The target is phosphopantetheine adenylyltransferase from Alkaliphilus metalliredigens.

Target sequence: MKVGIYPGSFDPITNGHIDIIKRASEIYDRVIVSVMQNPNKNPMFTLGERVALIEQIIQPYSNIEVDCFSGLLIDYAREKGAKVIIKGLRAVSDFEYELQMALMNRKLCPEVETVFLMTNSQYSYLSSSLVKEVAKFKGDVSEFVPEIVLQAMSKKS

Starting minibinder: MSFKELLKKAADLLEKIVEEGGDIEDIYEYENTKQQIYKIVEEDEEGNEERQELVRQLLEAKVLMLKAIAEGGDKELIKQFLKKIMEAFEKLNN

Modelled complex:
């Protein structure tokens, strides 16, 4: 059984993340969208809110589940029995950094492989940070996130 | 640097990236300039909507630039939008 984990903060989940989740669901028997509890000095959404939003988004997929974790990604991957860490790529500079991280993770845990998936080109610029940046100044983010996320963002002040 | 000087620097950097393809130093300089702008706006009182609107427009220009890089886009539209930002900017007294 091919089990992949897709880790991230997902604060918020974006249409780019959803594109990667969709692509991963077509490749792997099981995909675990794994929300990191890593501290953020100014998170937009609580861990519970992020998990709940993802649960609603993944409802159409029979082979996708959401989970949360804290601590080292490699320890979490071993605990879940996952052999693959899924990463999305957006730009060349992201690739060099992500490659360095993947090589380090392989040294720490040789049984876990990092696999990179390319987003649709229309989402290659899209990140949670960009979404939050635009929303901070009351810009229109409706094309960047699904409707349920847009509604949840509108309730934050 | 003043808000006016920072905004002009940020807009000039975006225009340079659109025209010439930015190198990594241009991107870092833009991000650093942007953070200084955000700091000024965050320290402003709630009455400075004009500054916030100009920042919103600058962000929209950035999004247009990113879309053009990702999907192919109209450089002239981005430059026209940046020019409008600079025209509104010239009306500021800061």
């Amino acid at each position: 059984m091919k089990v992949g984990i897709y880790p991230g903060s997902f604060d918020p989940i974006t249409n780019g993340h959803i594109d990667i989740i969709k692509r991963a669901s077509e490749i792997y028997d099981r995909v675990i969208v794994s929300v990191m509890q890593n501290p953020n000095k100014n998170p937009m959404f609580t861990l519970g809110e992020r998990v709940a939003l993802i649960e609603q988004i993944i409802q159409p997929y029979s082979n996708i589940e959401v989970d949360c974790f804290s601590g080292l990604l490699i320890d979490y991957a071993r605990e879940k029995g996952a052999k693959v860490i899924i990463k999305g790529l957006r730009a060349v500079s992201d690739f060099e950094y992500e490659l360095q991280m993947a090589l380090m993770n392989r040294k720490l845990c040789p049984e876990v492989e990092t696999v990179f998936l390319m987003t649709n080109s229309q989402y290659s610029y899209l990140s949670s940070s960009l979404v939050k940046e635009v929303a901070k100044f009351k810009g229109d983010v409706s094309e960047f996130v699904p409707e349920i996320v847009l509604q949840a963002m509108s309730k934050k002040s | 640097m003043s808000f006016k000087e920072l905004l002009k620097k940020a807009a000039d950097l975006l225009e340079k990236i659109v025209e010439e393809g930015g190198d990594i130093e241009d991107i870092y300089e833009y991000e650093n300039t942007k953070q200084q702008i955000y700091k000024i706006v965050e320290e402003d009182e709630e009455g400075n909507e004009e500054r916030q609107e100009l920042v919103r427009q600058l962000l929209e220009a950035k999004v247009l630039m990113l879309k053009a890089i990702a999907e192919g886009g109209d450089k002239e539209l981005i430059k026209q939008f940046l020019k409008k930002i600079m025209e509104a900017f010239e009306k500021l007294n800061n």

Every structure and every change in binding described here comes from computation, not from experiment.

We begin with Lys83Asn, in the binder's fourth helix, where the lysine makes no lasting contact with the target. The substitution is predicted to be tolerated, with essentially no change in binding. Asparagine makes no contact either, and the starting design remains the parent, the best design so far, on which the next mutant is built.

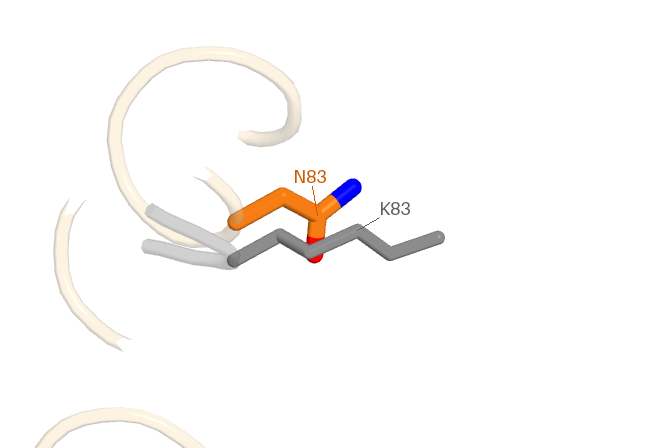
Lys83Asn, with the old side chain in gray and the new in orange; target residues, blue in these close-ups, are too distant to appear. The close-ups each come from a single predicted structure, whose polar contacts are dashed; the discussion ignores those that don't recur across predictions.

Next comes Tyr38Arg + Ala70Leu. Tyr38, in helix 2, hydrogen-bonds to the target's Glu133 and lies against both Glu133 and Phe137, while Ala70, in helix 3, grazes target residues Ser121, Ser124 and Tyr125. The pair is predicted to be severely damaging, and we keep the parent. No reliable binding mode emerges. Losing the aromatic ring could be responsible, as could crowding by leucine.

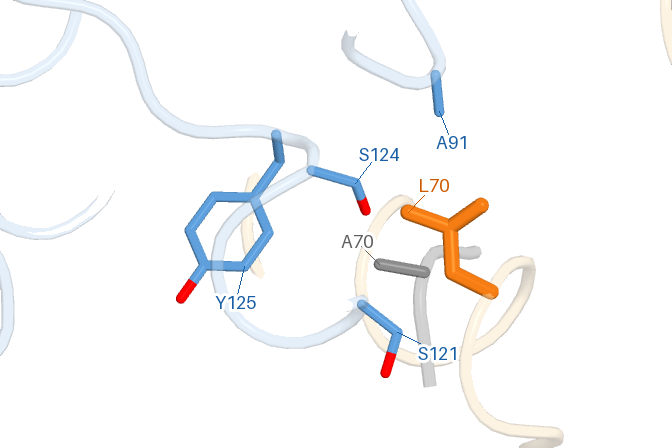
Ala70Leu, with the target's Ala91, Ser121, Ser124 and Tyr125.

Leu59Ala changes a helix 3 residue that rests against the target's Glu133 and Phe137. This is predicted to impair binding, and it is dropped. The mutant cannot be placed on the target with confidence; alanine's methyl group probably leaves a hollow where leucine supplied hydrophobic contact.

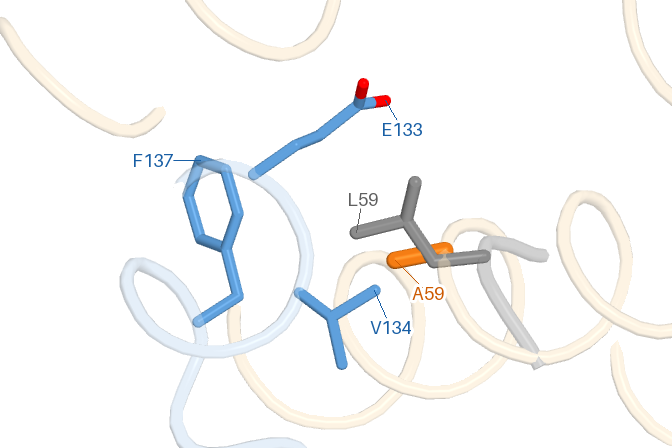
Leu59Ala, with the target's Glu133, Val134 and Phe137.

Now consider Lys34Arg + Ala70Gly. Lys34, in helix 2, leans on the target's Glu133 and forms a salt bridge with it, and Ala70 again just brushes the region around Tyr125. The predicted effect is negative, so the parent stands. The docking is again uncertain. Arginine keeps the charge but changes its geometry, and glycine tends to destabilize helices, so either could be at fault.

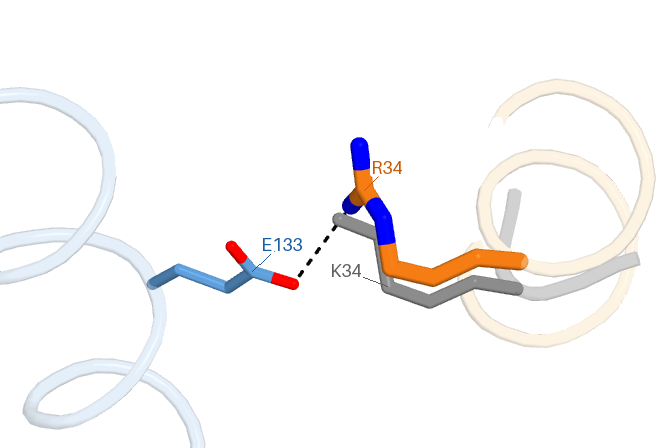
Lys34Arg, with the target's Glu133.

Leu64Lys replaces a helix 3 leucine that has no persistent contact with the target. It is predicted to strengthen binding, and this mutant becomes the parent. The lysine does not engage the target either, but its surroundings shift: the binder's Glu42 now reaches Phe137 and Leu59 reaches Val134, while Tyr38 loses its hydrogen bond to Glu133 and Glu71 eases away from Gln122. The benefit may come from a small change in how the helices sit.

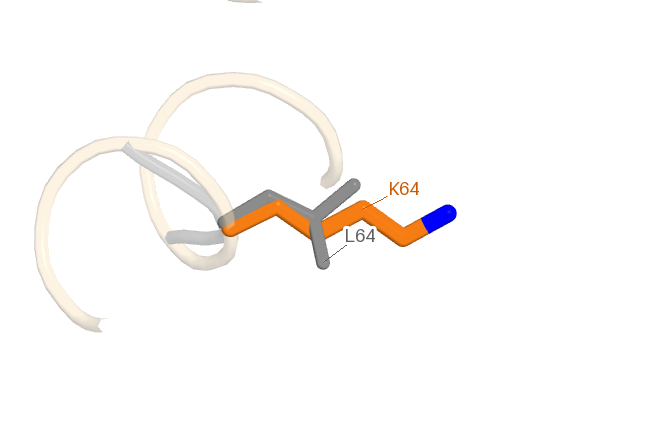
Leu64Lys, with no target residue near enough to show.

We turn to Gln52Lys + Lys83Asn + Phe89Tyr + Asn93Ala. Gln52, in helix 3, lies against the target's Phe137; the other three sit in helix 4, without steady target contacts. Together they are predicted to improve binding, and all four are carried forward. Lys52 only skims Phe137 and the others still make no contact, so the interface offers no clear explanation, and no single substitution can take the credit.

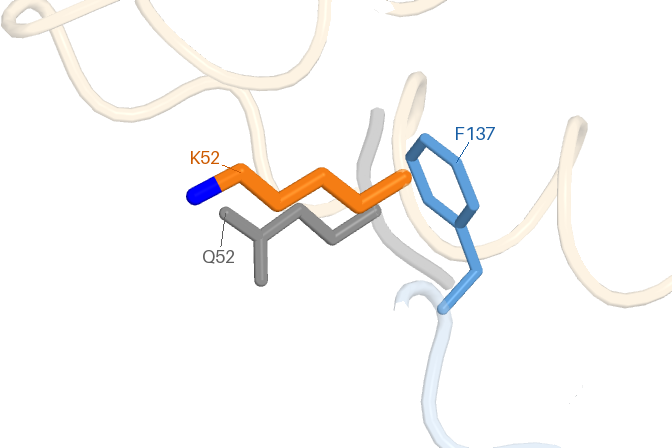
Gln52Lys, with the target's Phe137.

Val55Ala shortens another helix 3 side chain that sits on the target's Phe137. Binding is predicted to weaken sharply, and valine stays. Alanine still touches the ring, and the binder's Lys62 regains a salt bridge with Glu133 that it had in the starting design. The likely lesson is that touching Phe137 is not enough: valine's two extra methyl groups cover it more fully.

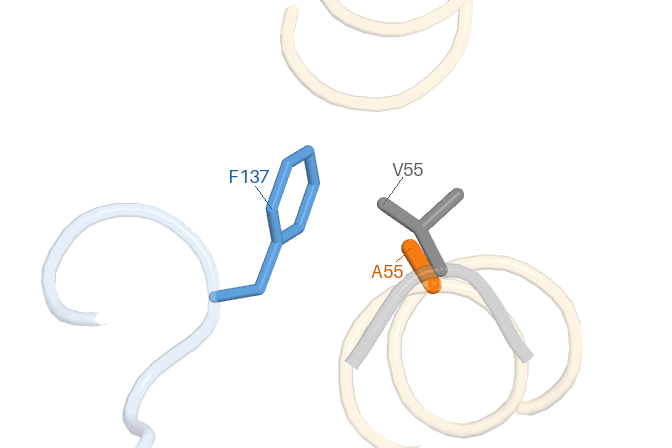
Val55Ala, with the target's Phe137.

Lys52Gln + Ala93Asn restores two original binder residues. In the parent, Lys52 is in glancing contact with the target's Phe137, and Ala93 has no partner. The reversal is predicted to impair binding and is set aside. The contacts at both positions are essentially unchanged, so the reason is unclear, but at least one of Lys52 and Ala93 appears to contribute.

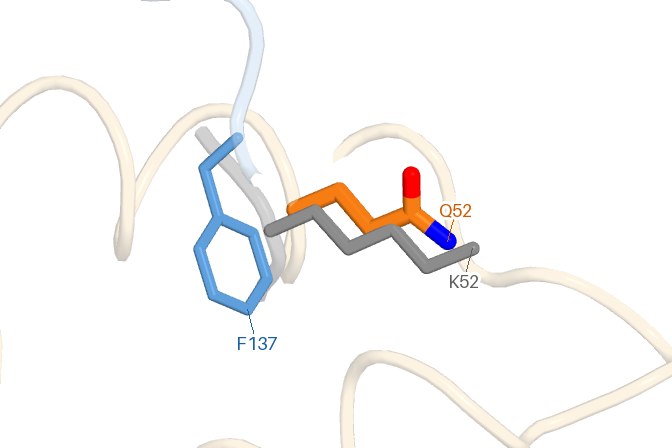
Lys52Gln, with the target's Phe137.

Now take Ile27Gln + Glu42Tyr + Arg56Tyr + Leu59Asp. In helix 2, Ile27 touches the target's Ser93, and Glu42 lies along Lys136 in a salt bridge. In helix 3, Arg56 runs across the target's Phe137, Lys138 and Gly139, and Leu59 meets Glu133, Val134 and Phe137. The predicted effect is strongly negative, and we retain none of them. No dependable complex is obtained. Aspartate at 59 is a natural suspect, putting negative charge in a hydrophobic patch beside Glu133, but the salt bridge is also removed, and the effects cannot be separated.

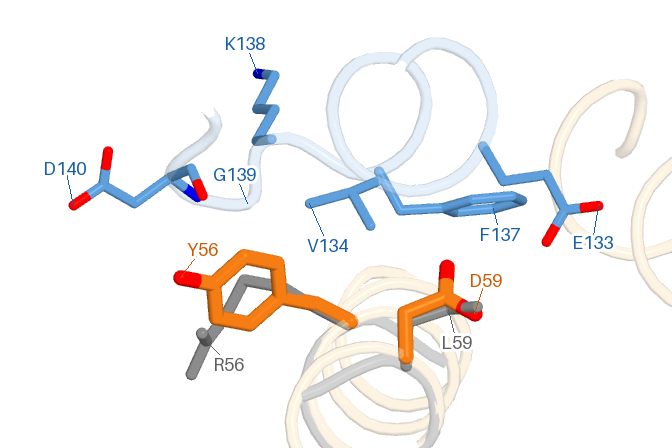
Leu59Asp and Arg56Tyr, overlaid on the parent's pose, with target residues including Glu133, Val134, Phe137, Lys138 and Gly139.

Glu31Arg + Lys67Met alters two charges. Glu31, in helix 2, sits near the like-charged Glu133 of the target, while Lys67, in helix 3, rests on Tyr125 and pairs with Glu143. This mutant is predicted to weaken binding, leaving the parent in place. Arg31 finds a salt bridge with the target's Asp94, and Met67 keeps the Tyr125 contact but cannot pair with Glu143. Perhaps the lost bridge is worth more than the new one.

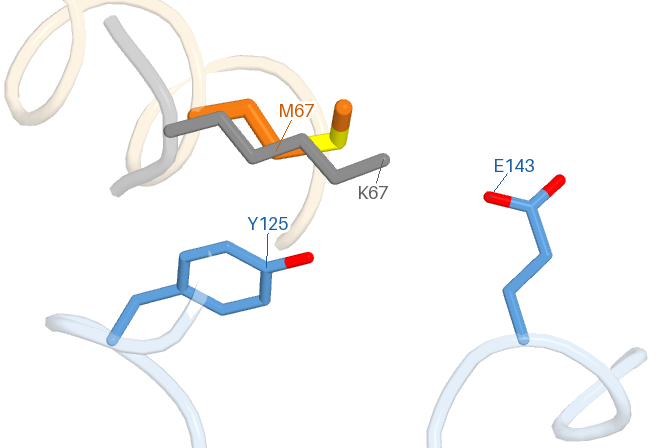
Lys67Met, with the target's Tyr125 and Glu143.

Next is Ile27Tyr + Tyr38Phe + Glu42Lys + Leu59Ile. On the target, Ile27 contacts Ser93, Tyr38 covers Glu133 and Phe137, Glu42 pairs with Lys136, and Leu59 nestles among Glu133, Val134 and Phe137. The combination is predicted to be damaging and is not kept. Phe38 and Ile59 preserve their predecessors' contacts, but Tyr27 hardly reaches Ser93. Lys42 touches Lys136 and Phe137 and hydrogen-bonds to the Lys136 backbone. Elsewhere, the binder's Ile24 meets Ser93 and Lys62 pairs with Glu133, while Val63 loses Leu130. Trading a salt bridge for adjacent positive charges is one plausible cost among several.

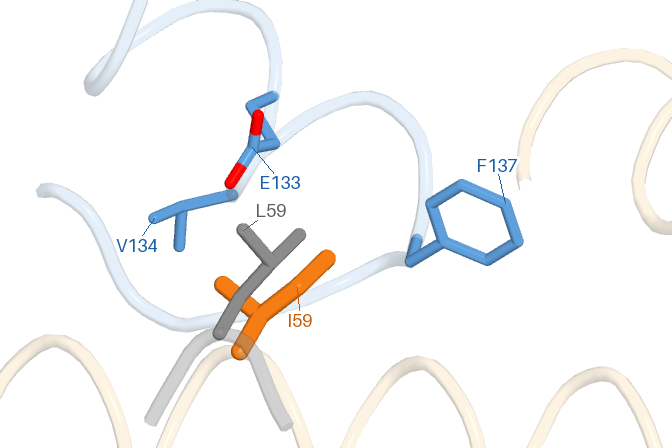
Leu59Ile, with the target's Glu133, Val134 and Phe137.

Lys62Tyr changes a helix 3 lysine that, in this parent, only brushes the target's Glu133. The substitution is predicted to be advantageous, giving us a new parent. Tyrosine settles against the target's Leu130. A broad ring on a hydrophobic side chain probably offers more than a salt bridge that comes and goes.

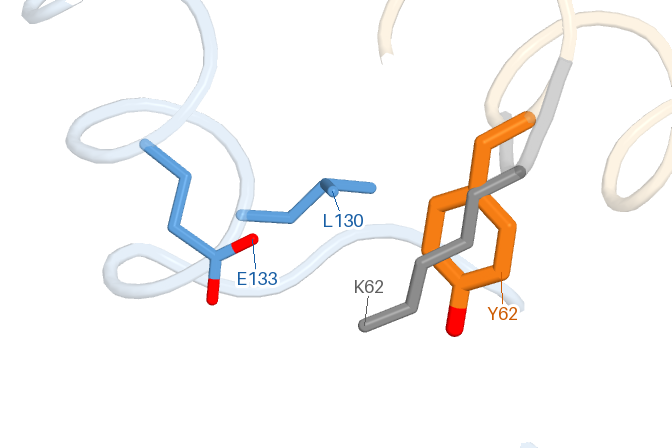
Lys62Tyr, with the target's Leu130 and Glu133.

One helical turn along, Leu66Phe replaces a leucine lying against the target's Tyr125. The predicted effect is negative, so leucine remains. Phenylalanine keeps that contact, and the binder's Val63 now touches Tyr125 too. However, Glu42 loses Phe137, and the hydrogen bond from Tyr38 to Glu133, which had returned in the parent, disappears. The larger ring may nudge the binder out of its best fit.

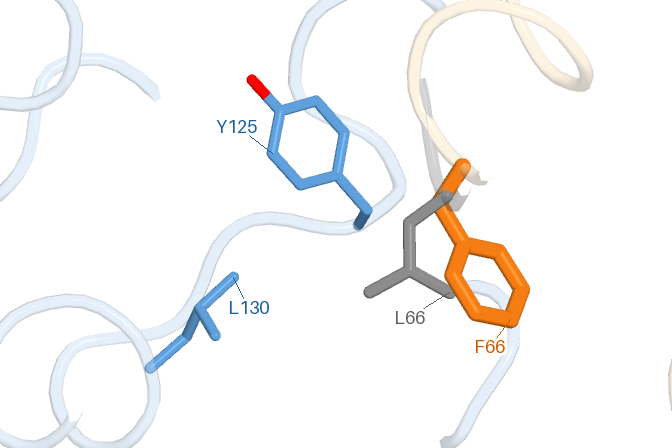
Leu66Phe, with the target's Tyr125 and Leu130.

Tyr28Arg + Ile85Val involves helices 2 and 4, at positions with no stable target contact. The pair is predicted to improve binding, and both substitutions join the parent. Neither new residue makes a steady contact, so the cause is unresolved; longer-range electrostatics or the binder's own packing might be involved.

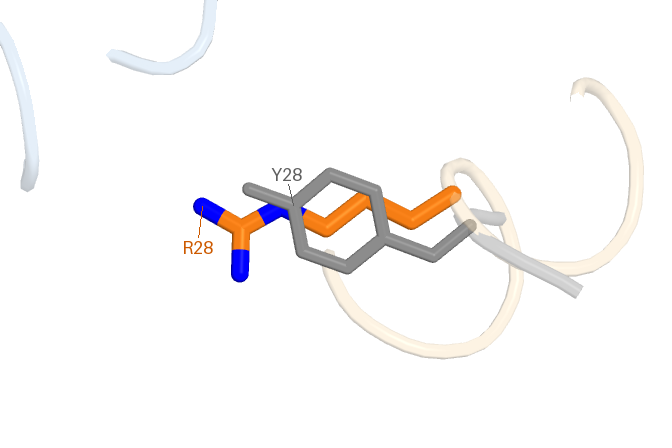
Tyr28Arg, with no target residue close enough to draw.

Lys67Thr returns us to the lysine that lies on the target's Tyr125 and pairs with Glu143, this time alone. It is predicted to impair binding, and we keep lysine. Threonine holds neither contact, and a new salt bridge between the binder's Arg28 and the target's Asp94 does not compensate. Together with the methionine mutant, this suggests that position 67 needs both reach and positive charge.

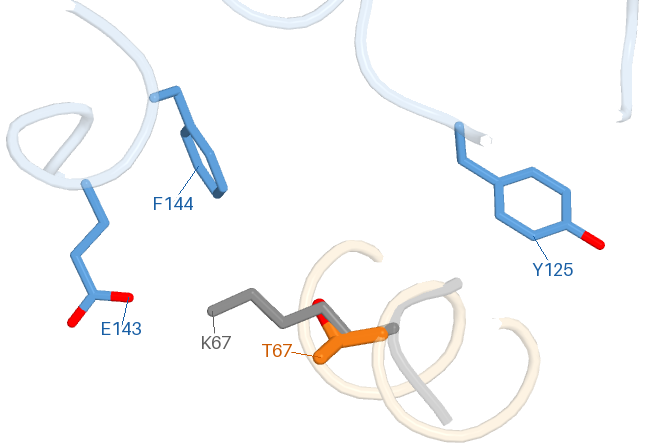
Lys67Thr, with the target's Tyr125, Glu143 and Phe144.

Glu71Asn changes a helix 3 residue in marginal contact with the target's Gln122. Predicted binding is about the same, and the parent is retained. Asparagine's contact is just as faint, suggesting that little depends on this edge of the interface.

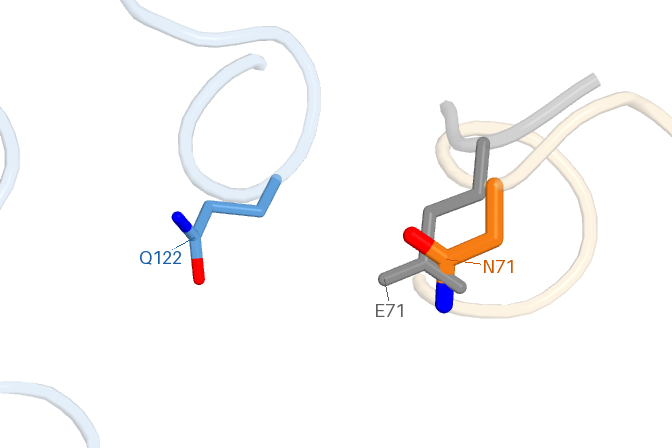
Glu71Asn, with the target's Gln122.

The best design is therefore the starting minibinder with Tyr28Arg + Gln52Lys + Lys62Tyr + Leu64Lys + Lys83Asn + Ile85Val + Phe89Tyr + Asn93Ala. It is predicted to bind far better than the start, with a confidently modelled interface.

Final sequence: MSFKELLKKAADLLEKIVEEGGDIEDIREYENTKQQIYKIVEEDEEGNEERKELVRQLLEAYVKMLKAIAEGGDKELIKQFLNKVMEAYEKLAN

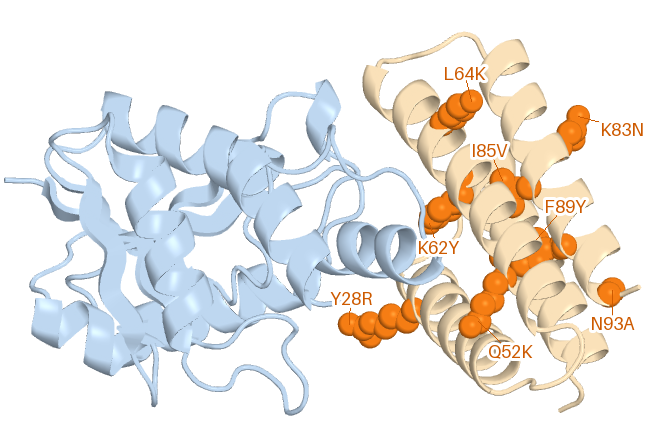
The final complex, with the target in pale blue, the binder in pale orange and the substituted side chains as orange spheres.

So what does this target want? The predictions favor close hydrophobic cover of its Phe137, supplied by the binder's Val55 and Leu59 and flanked by Tyr38 and Arg56. They favor an aromatic residue at binder position 62, joining Val63 against the target's Leu130, and leucine at 66 against Tyr125. Around this core, the modelled interface matches the target's charges and polar groups: Lys34, Gln35 and Tyr38 engage Glu133, Glu42 pairs with Lys136, and Lys67 pairs with Glu143. The evidence is most direct for binder positions 55, 59, 62, 66 and 67, each of which was changed alone.

The predictions argue against shrinking Val55 or Leu59, enlarging Leu66 to phenylalanine, or giving up the long, positive side chain at 67. Less certainly, they discourage an acid at 59, a positive charge at 42, and replacing Ala70. They also favor some substitutions outside the contact surface, such as Leu64Lys, so a position that does not touch the target may still be worth exploring.